# Designing an antibody Fv against an Aliiglaciecola DUF2845 protein

The target is a DUF2845 domain-containing protein from Aliiglaciecola, possibly a single domain of it.

Target sequence: MVFNFKRKCILGLCLIFSAGSAYADSMRCGSKLIKTGDSTIDVLLKCGDPNYKEDLSKHQKKHTRVNVERHLYKREKGQLQKILVFHDGVLVEIQNGPRN

Starting Fv: VH: QVQLVQSGAEVKKPGSSVKVSCKASGGIFRIDTISWVRQAPGQGLEWMGSIDLIFGQPNYAQKFQGRVTITADESTSTAYMELSSLRSEDTAVYYCARGITASLDHWGQGTLVTVSS VL: DIQMTQSPSSVSASVGDRVTITCRASQGISISVNWYQQKPGKAPKLLIYAARFLQSGVPSRFSGSGSGTDFTLTISSLQPEDFATYYCQQSSSGLTFGQGTKVEIK

Predicted starting complex, target first:
């Protein structure tokens, strides 16, 4: 699973979309809010299924002891896309992507 | 075994620019975020900016906006930081660091940039 | 920008002591805090991520706690190799480091 077409526009178009912080501690889903520290189930119940999931534990050598998942939420048109990173079922980071 | 190897020390004149490279080996380059953090002699750590490699988007600290450019070349697994309009207070060790998150779990060896006439 | 204020700026301690370092964020940042150790002439080393999770390879005498604005790094029984400078870092909006806390031999 590769975000290929984003690489093709990294210098020009991506700079146009780069405003504010690439990092966040929360994401709003309707009237509900998730924050770093929430469980995978909290996020599922509040925000529903992501568009994509990656199990990054498979890409790590045996030296890692943490289950790592990365979820992409494309969200509604005009909203910032979000990447959520989970370690052992805990949301440890939220990252802002370009608008959908 | 992830390693980050930075380009060598540089001596620069005020008003010039410096471009520091950071080559990653081991692990998966395209799934990381590369961050640049500097440390002036005897001072604390100062984040300059980052680039995520999923979307290719740089993100800069407000203090450096307009003077810093961060780029990455996936084909060579190398990130770059360029700082322009150098001043004496830009004398520092410049680190690159990486992680899937903003928790920086691997660091380069540092690059000393000295700005003097 | 989110400011991270560490306390104390330095501490003198003996081997075996319990050392506590605090970090306060200028606004709520949930658990989006990391802790680093730095020895002279070396790059920083990640100790704790997301306020309380121990990085792989870090001794269990290191622990982190807190949420919101107030965060703590604790060394339960200080060892000779723990004399270093410690930094907190937020990742809620940009990345901002605290000013550092130097742990010195008493």
């Amino acid at each position: 699973m590769v975000f290929n077409f984003k690489r093709k526009c990294i210098l020009g178009l991506c700079l146009i979309f780069s405003a504010g912080s690439a990092y966040a501690d929360s994401m709003r889903c309707g009237s509900k809010l998730i924050k770093t520290g929430d469980s995978t189930i909290d996020v599922l119940l509040k925000c529903g299924d992501p568009n994509y999931k990656e199990d990054l534990s498979k890409h790590q050598k045996k030296h890692t002891r943490v289950n790592v998942e990365r979820h992409l939420y494309k969200r509604e048109k005009g909203q910032l896309q979000k990447i959520l990173v989970f370690h052992d079922g805990v949301l440890v980071e939220i990252q802002n992507g370009p608008r959908n | 075994q992830v390693q980050l190897v930075q380009s060598g020390a540089e001596v620069k004149k005020p008003g010039s620019s410096v471009k520091v490279s950071c080559k990653a080996s081991g692990g998966i380059f395209r799934i990381d975020t590369i961050s640049w953090v500097r440390q002036a002699p005897g001072q604390g750590l100062e984040w300059m900016g980052s680039i995520d490699l999923i979307f290719g988007q740089p993100n800069y600290a407000q203090k450096f906006q307009g003077r810093v450019t961060i780029t990455a070349d996936e084909s060579t697994s190398t990130a770059y930081m360029e700082l322009s309009s150098l001043r004496s207070e830009d004398t520092a060790v410049y680190y690159c660091a990486r992680g899937i998150t903003a928790s920086l779990d691997h660091w380069g060896q540092g690059t000393l940039v000295t700005v003097s006439s | 920008d989110i400011q991270m204020t560490q306390s104390p700026s330095s501490v003198s301690a003996s081997v075996g002591d319990r050392v506590t370092i605090t970090c306060r964020a200028s606004q709520g940042i949930s658990i989006s805090v990391n802790w680093y150790q730095q020895k002279p002439g070396k790059a920083p080393k990640l100790l704790i991520y997301a306020a309380r999770f121990l990085q792989s390879g870090v001794p269990s005498r290191f622990s982190g706690s807190g949420s919101g604005t107030d965060f703590t790094l604790t060394i339960s029984s200080l060892q000779p190799e723990d004399f270093a400078t410690y930094y907190c870092q937020q990742s809620s909006s940009g990345l901002t480091f605290g000013q550092g806390t130097k742990v010195e031999i008493k």

The site spans a strand surface, including target Arg70, Ile83, Val85, Val92 and Glu93, and loops around target Asp25 and Thr36. Numbering is sequential along each chain, not an antibody scheme. Every structure and binding outcome here is computed rather than measured. Each mutant is compared with the baseline, the best design so far.

## 1. Heavy-chain S50L and T101R

With S50L and T101R, predicted binding is much weaker. Originally, heavy-chain Ser50 grazes target Tyr23, and Thr101 in CDR-H3 rests against target Val85 and Glu93. The mutant has no reliable pose, so crowding by the larger side chains is only a guess.

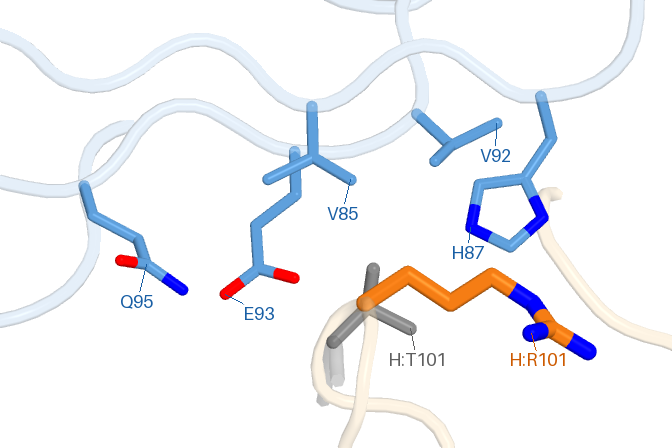
Heavy-chain T101R near target Val85 and Glu93, with the old side chain gray, the new one orange and target residues blue. Dashes in these pictures mark polar contacts in a single prediction; only those that persist from model to model count as bonds in the text.

## 2. Heavy-chain T101R and light-chain S92F

This pair is far less likely to bind, by the model. Light-chain Ser92 in CDR-L3 hydrogen-bonds to target Asp25, which phenylalanine's side chain cannot do. Again no dependable pose emerges. The shared T101R is suspect but never tested alone.

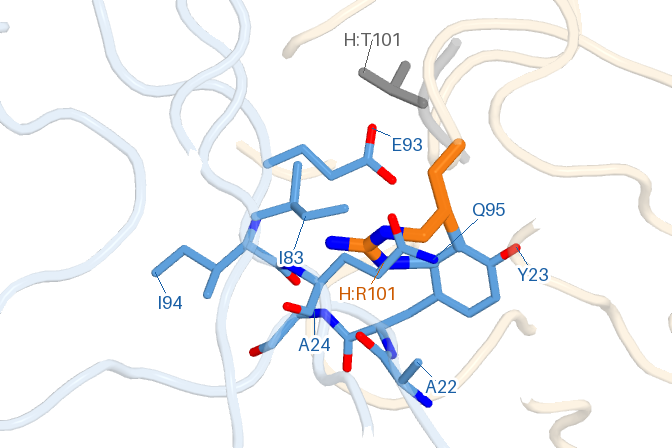
Heavy-chain T101R with target Ile83, Glu93 and Gln95.

## 3. Light-chain S30L and S92P

S30L with S92P gives a much poorer predicted binder. The original serines hydrogen-bond to target Thr36 and Asp25, respectively, and Ser92 pairs with target Ala24 through its backbone. Both hydroxyls go, and proline lacks a backbone NH, which may explain why the model cannot place this mutant convincingly.

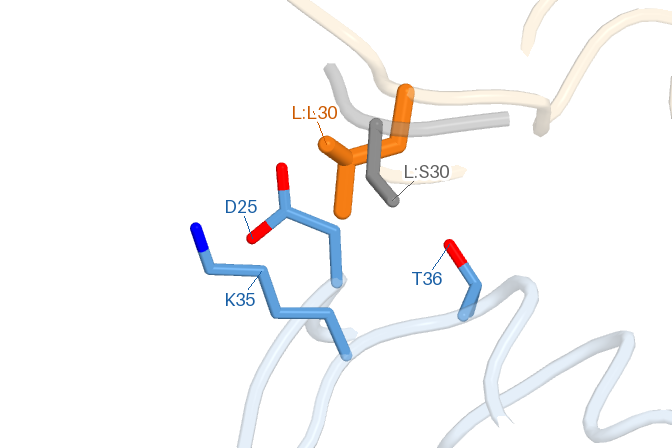
Light-chain S30L beside target Asp25, Lys35 and Thr36.

## 4. Light-chain G28K and S30T

Predicted binding is about unchanged by these CDR-L1 mutations. Light-chain Gly28 skims target Asp25, while Lys28 makes no lasting contact. Thr30 keeps a hydroxyl and a bond to target Thr36, also engaging Asp25 and Lys35. Light-chain Ser32 switches from Thr36 to Asp25, so gains and losses may cancel.

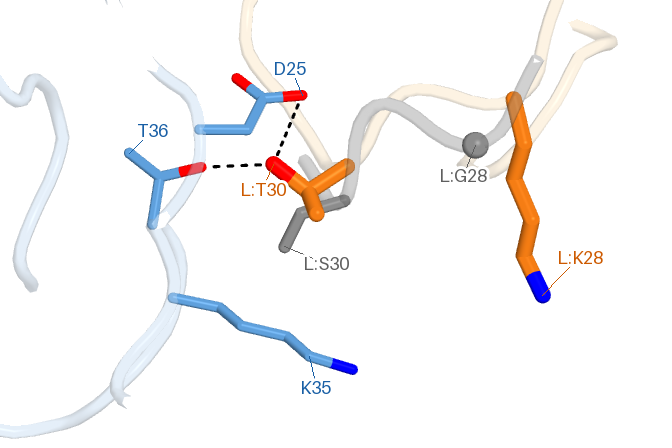
Light-chain S30T and G28K with target Asp25, Lys35 and Thr36.

## 5. Heavy-chain F55V and P58T

These CDR-H2 mutations are expected to reduce affinity sharply. Heavy-chain Phe55 lies against target Ile83, Gly97 and Pro98, while Pro58 has no regular partner. No trustworthy pose results. Valine may be too short for the patch, though losing proline could also loosen the loop.

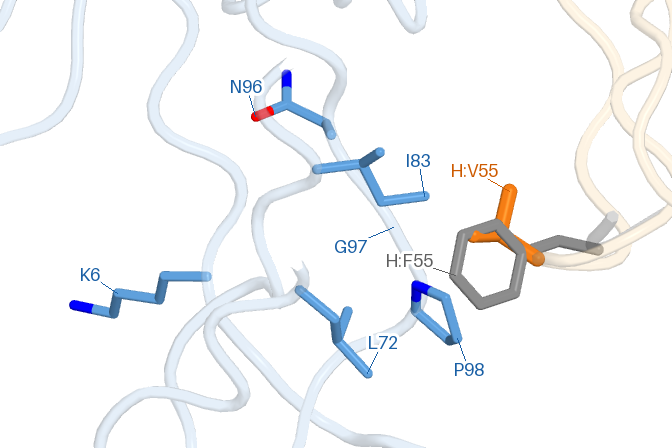
Heavy-chain F55V near target Ile83, Gly97 and Pro98.

## 6. Heavy-chain S50W and light-chain S93T

The mutant is a poorer predicted binder. Heavy-chain Trp50 leans on target Ala22 and Tyr23, where serine made only glancing contact. Light-chain Thr93 stays as peripheral as Ser93. Light-chain Ser92, however, loses its hold on target Asp25, possibly outweighing the added packing.

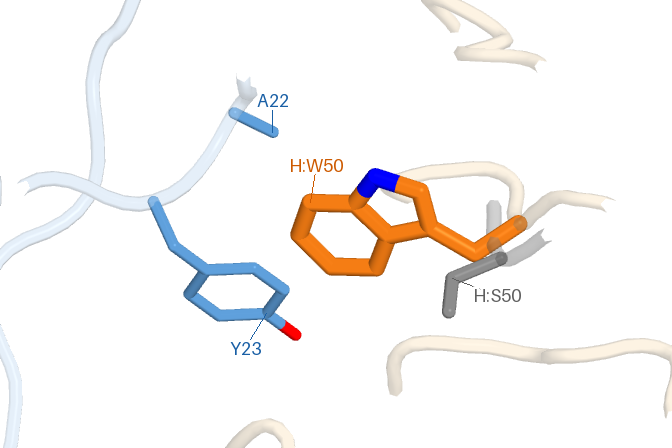
Heavy-chain S50W with target Ala22 and Tyr23.

## 7. Heavy-chain I28D and L104G

Together, I28D and L104G are expected to enhance affinity, and both enter the baseline. Heavy-chain Asp28 in CDR-H1 touches target His59, as isoleucine did, and position 104 has no stable contact either way. Elsewhere, heavy-chain Ile31 gains packing with target Leu56, and Ser50 a hydrogen bond to target Tyr23. The benefit may be indirect, and neither mutation can be credited alone.

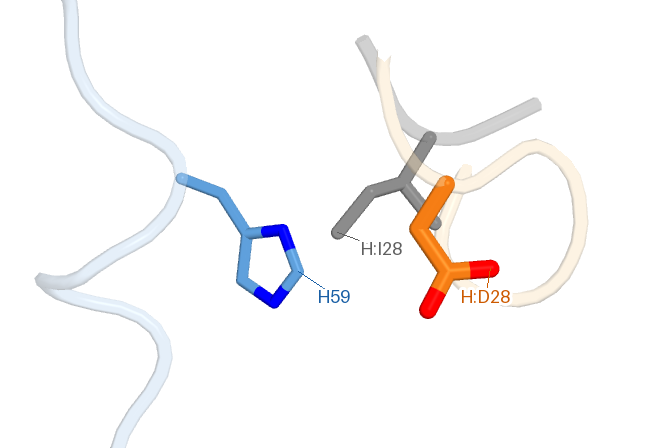
Heavy-chain I28D beside target His59.

## 8. Heavy-chain F55Y and light-chain Y49I

Predicted binding is far weaker with F55Y and Y49I. Heavy-chain Tyr55 keeps target Ile83 but loses Gly97 and Pro98, perhaps because its hydroxyl fits poorly. In the light-chain framework, Ile49 still touches target His87 but lacks tyrosine's hydrogen bond to it and packing with Val92. Heavy-chain Ile31 also loses its backbone bond to target Arg70.

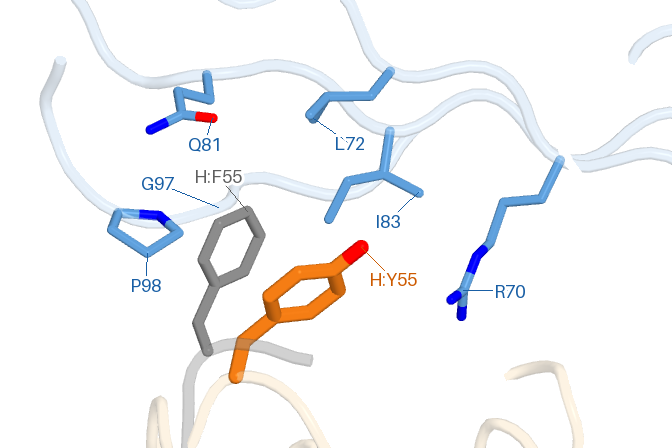
Heavy-chain F55Y with target Ile83, Gly97 and Pro98.

## 9. Heavy-chain F55V and light-chain G28L

By the model, this combination is much less likely to bind. The pose moves, and heavy-chain Val55 retains only target Pro98. Light-chain Leu28 reaches target Tyr23 and Ala24, but heavy-chain hydrogen bonds to target Tyr23 and Gln95 disappear. Every replacement of Phe55 accompanies a large predicted loss, suggesting that its plain aromatic ring matters.

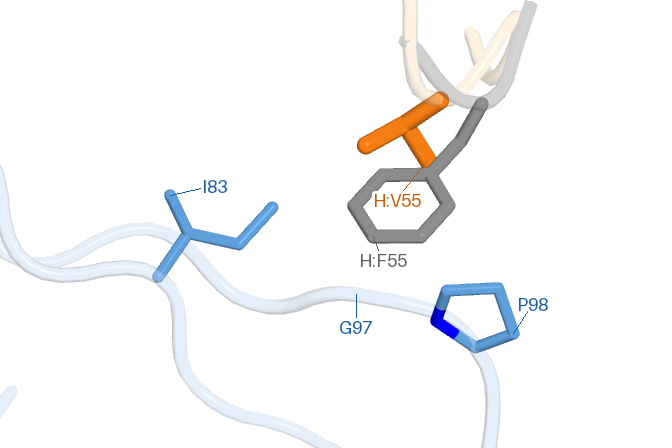
Heavy-chain F55V near target Ile83, Gly97 and Pro98, with the old binder laid onto the new pose.

## 10. Heavy-chain D52L and light-chain L95R

D52L with L95R makes a better predicted binder and becomes the baseline. In a shifted pose, light-chain Arg95 forms a salt bridge with target Glu93, replacing leucine's packing against Tyr23. Heavy-chain Leu52 brushes target Arg70, Ile83, Gln95 and Asn96, where aspartate had no steady partner. Heavy-chain contacts with target Ala22, Tyr23 and Leu56 are lost. Charge pairing plausibly helps, but so might removing an unpaired acid.

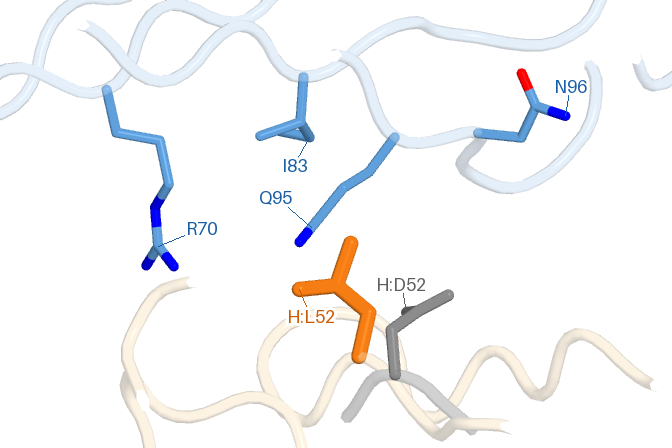
Heavy-chain D52L with target Arg70, Ile83, Gln95 and Asn96.

## 11. Light-chain S32N and S92D

The pair is expected to reduce affinity. Light-chain Asn32 keeps serine's hydrogen bond to target Thr36 and adds packing. Asp92 preserves the backbone pairing that Ser92 now makes with target Asp25. These contacts do not explain the decline, though the neighboring acids may repel.

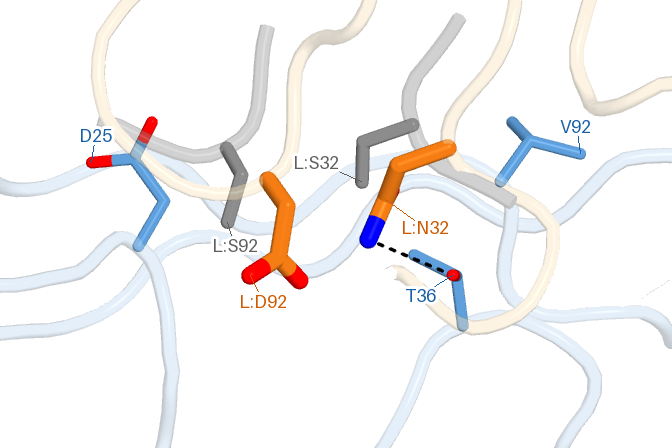
Light-chain S32N and S92D with target Asp25, Thr36 and Val92.

## 12. Heavy-chain G27Y and light-chain S56A

G27Y and S56A leave predicted binding essentially level. Neither original residue contacts the target consistently. Heavy-chain Tyr27 now lies against target His59, and light-chain Ala56 grazes Thr64. Even with new hydrogen bonds to target Gln95 and Tyr23 elsewhere, these additions bring no evident benefit.

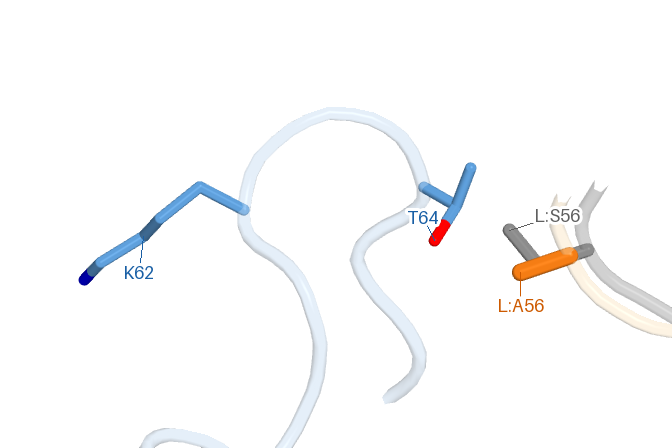
Light-chain S56A near target Lys62 and Thr64.

## 13. Light-chain I31L and S56G

This mutant is about as likely to bind as the baseline, by the model. Although the pose shifts, light-chain Leu31 reproduces isoleucine's backbone bond to target Thr36 and packing with Thr36 and Gly37. Position 56 stays unengaged. Either aliphatic side chain seems to suit position 31.

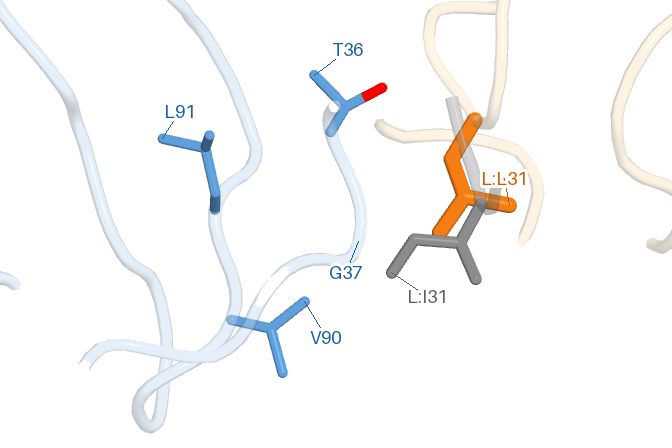
Light-chain I31L beside target Thr36 and Gly37.

## 14. Light-chain S32T and S93R

Predicted binding is weaker after S32T and S93R. Light-chain Thr32 keeps the bond to target Thr36 and adds packing, while Arg93 touches target Ala24 as serine did. Light-chain Ser30 even gains bonds to Thr36, so the contacts leave the loss unexplained. Both enlargements of Ser32 occur in poorer mutants, hinting at limited room.

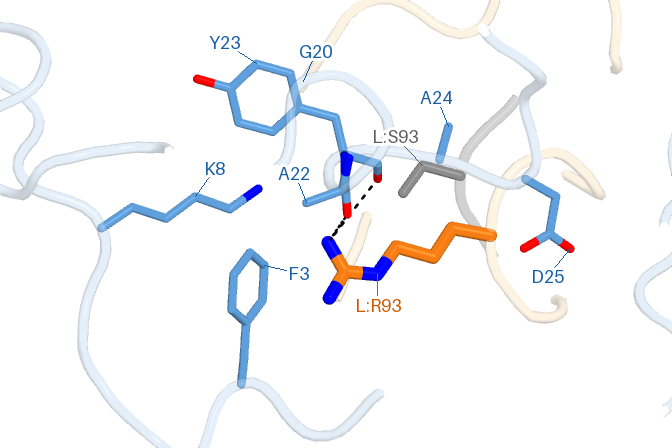
Light-chain S93R near target Tyr23, Ala24 and Asp25.

## 15. Heavy-chain D28N and light-chain A50I

The result of D28N and A50I is a poorer predicted binder. Heavy-chain Asn28, like Asp28 in this pose, only skims target His59. Light-chain Ile50 extends alanine's contact with target Val92 to Thr36, while light-chain Ile31 loses its backbone bond to Thr36. Crowding is plausible, though the lost charge could contribute.

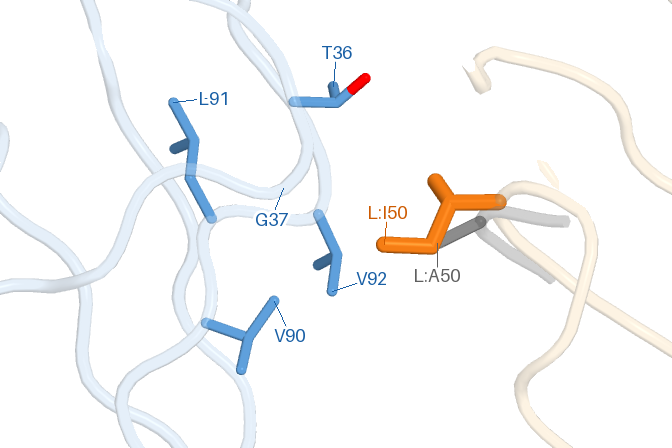
Light-chain A50I with target Thr36, Gly37 and Val92.

## The resulting design

The best design is mutant 10, carrying heavy-chain I28D, D52L and L104G and light-chain L95R. Its predicted binding is much stronger than the start's, with moderate confidence in the modelled interface.

Final Fv: VH: QVQLVQSGAEVKKPGSSVKVSCKASGGDFRIDTISWVRQAPGQGLEWMGSILLIFGQPNYAQKFQGRVTITADESTSTAYMELSSLRSEDTAVYYCARGITASGDHWGQGTLVTVSS VL: DIQMTQSPSSVSASVGDRVTITCRASQGISISVNWYQQKPGKAPKLLIYAARFLQSGVPSRFSGSGSGTDFTLTISSLQPEDFATYYCQQSSSGRTFGQGTKVEIK

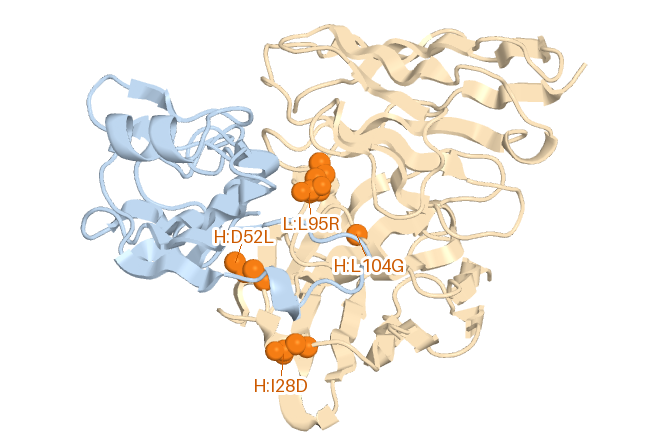
The final complex, with the target pale blue, the binder pale orange and side chains that differ from the start as orange spheres.

## What the target wants

On the heavy chain, the predictions favor phenylalanine at 55 over target Ile83, Gly97 and Pro98, with Ile100 and a compact Thr101 against target Val85. The backbones of heavy-chain Ile31 and Ala102 bond to target Arg70 and Glu93. Heavy-chain Asp28, Leu52 and Gly104 belong to the favored combination, though their separate contributions are unknown.

On the light chain, they favor arginine at 95 opposite target Glu93, tyrosine at 49 against His87, and isoleucine or leucine at 31 beside Thr36. Small residues appear to suit light-chain 32, 50, 92 and 93.

Because all mutations come in pairs, the cautions are inferences. The predictions discourage replacing heavy-chain Phe55, putting arginine at heavy-chain 101, enlarging position 50 on either chain, and placing an acid beside target Asp25. Extra packing does not reliably strengthen predicted binding, particularly when existing hydrogen bonds are lost.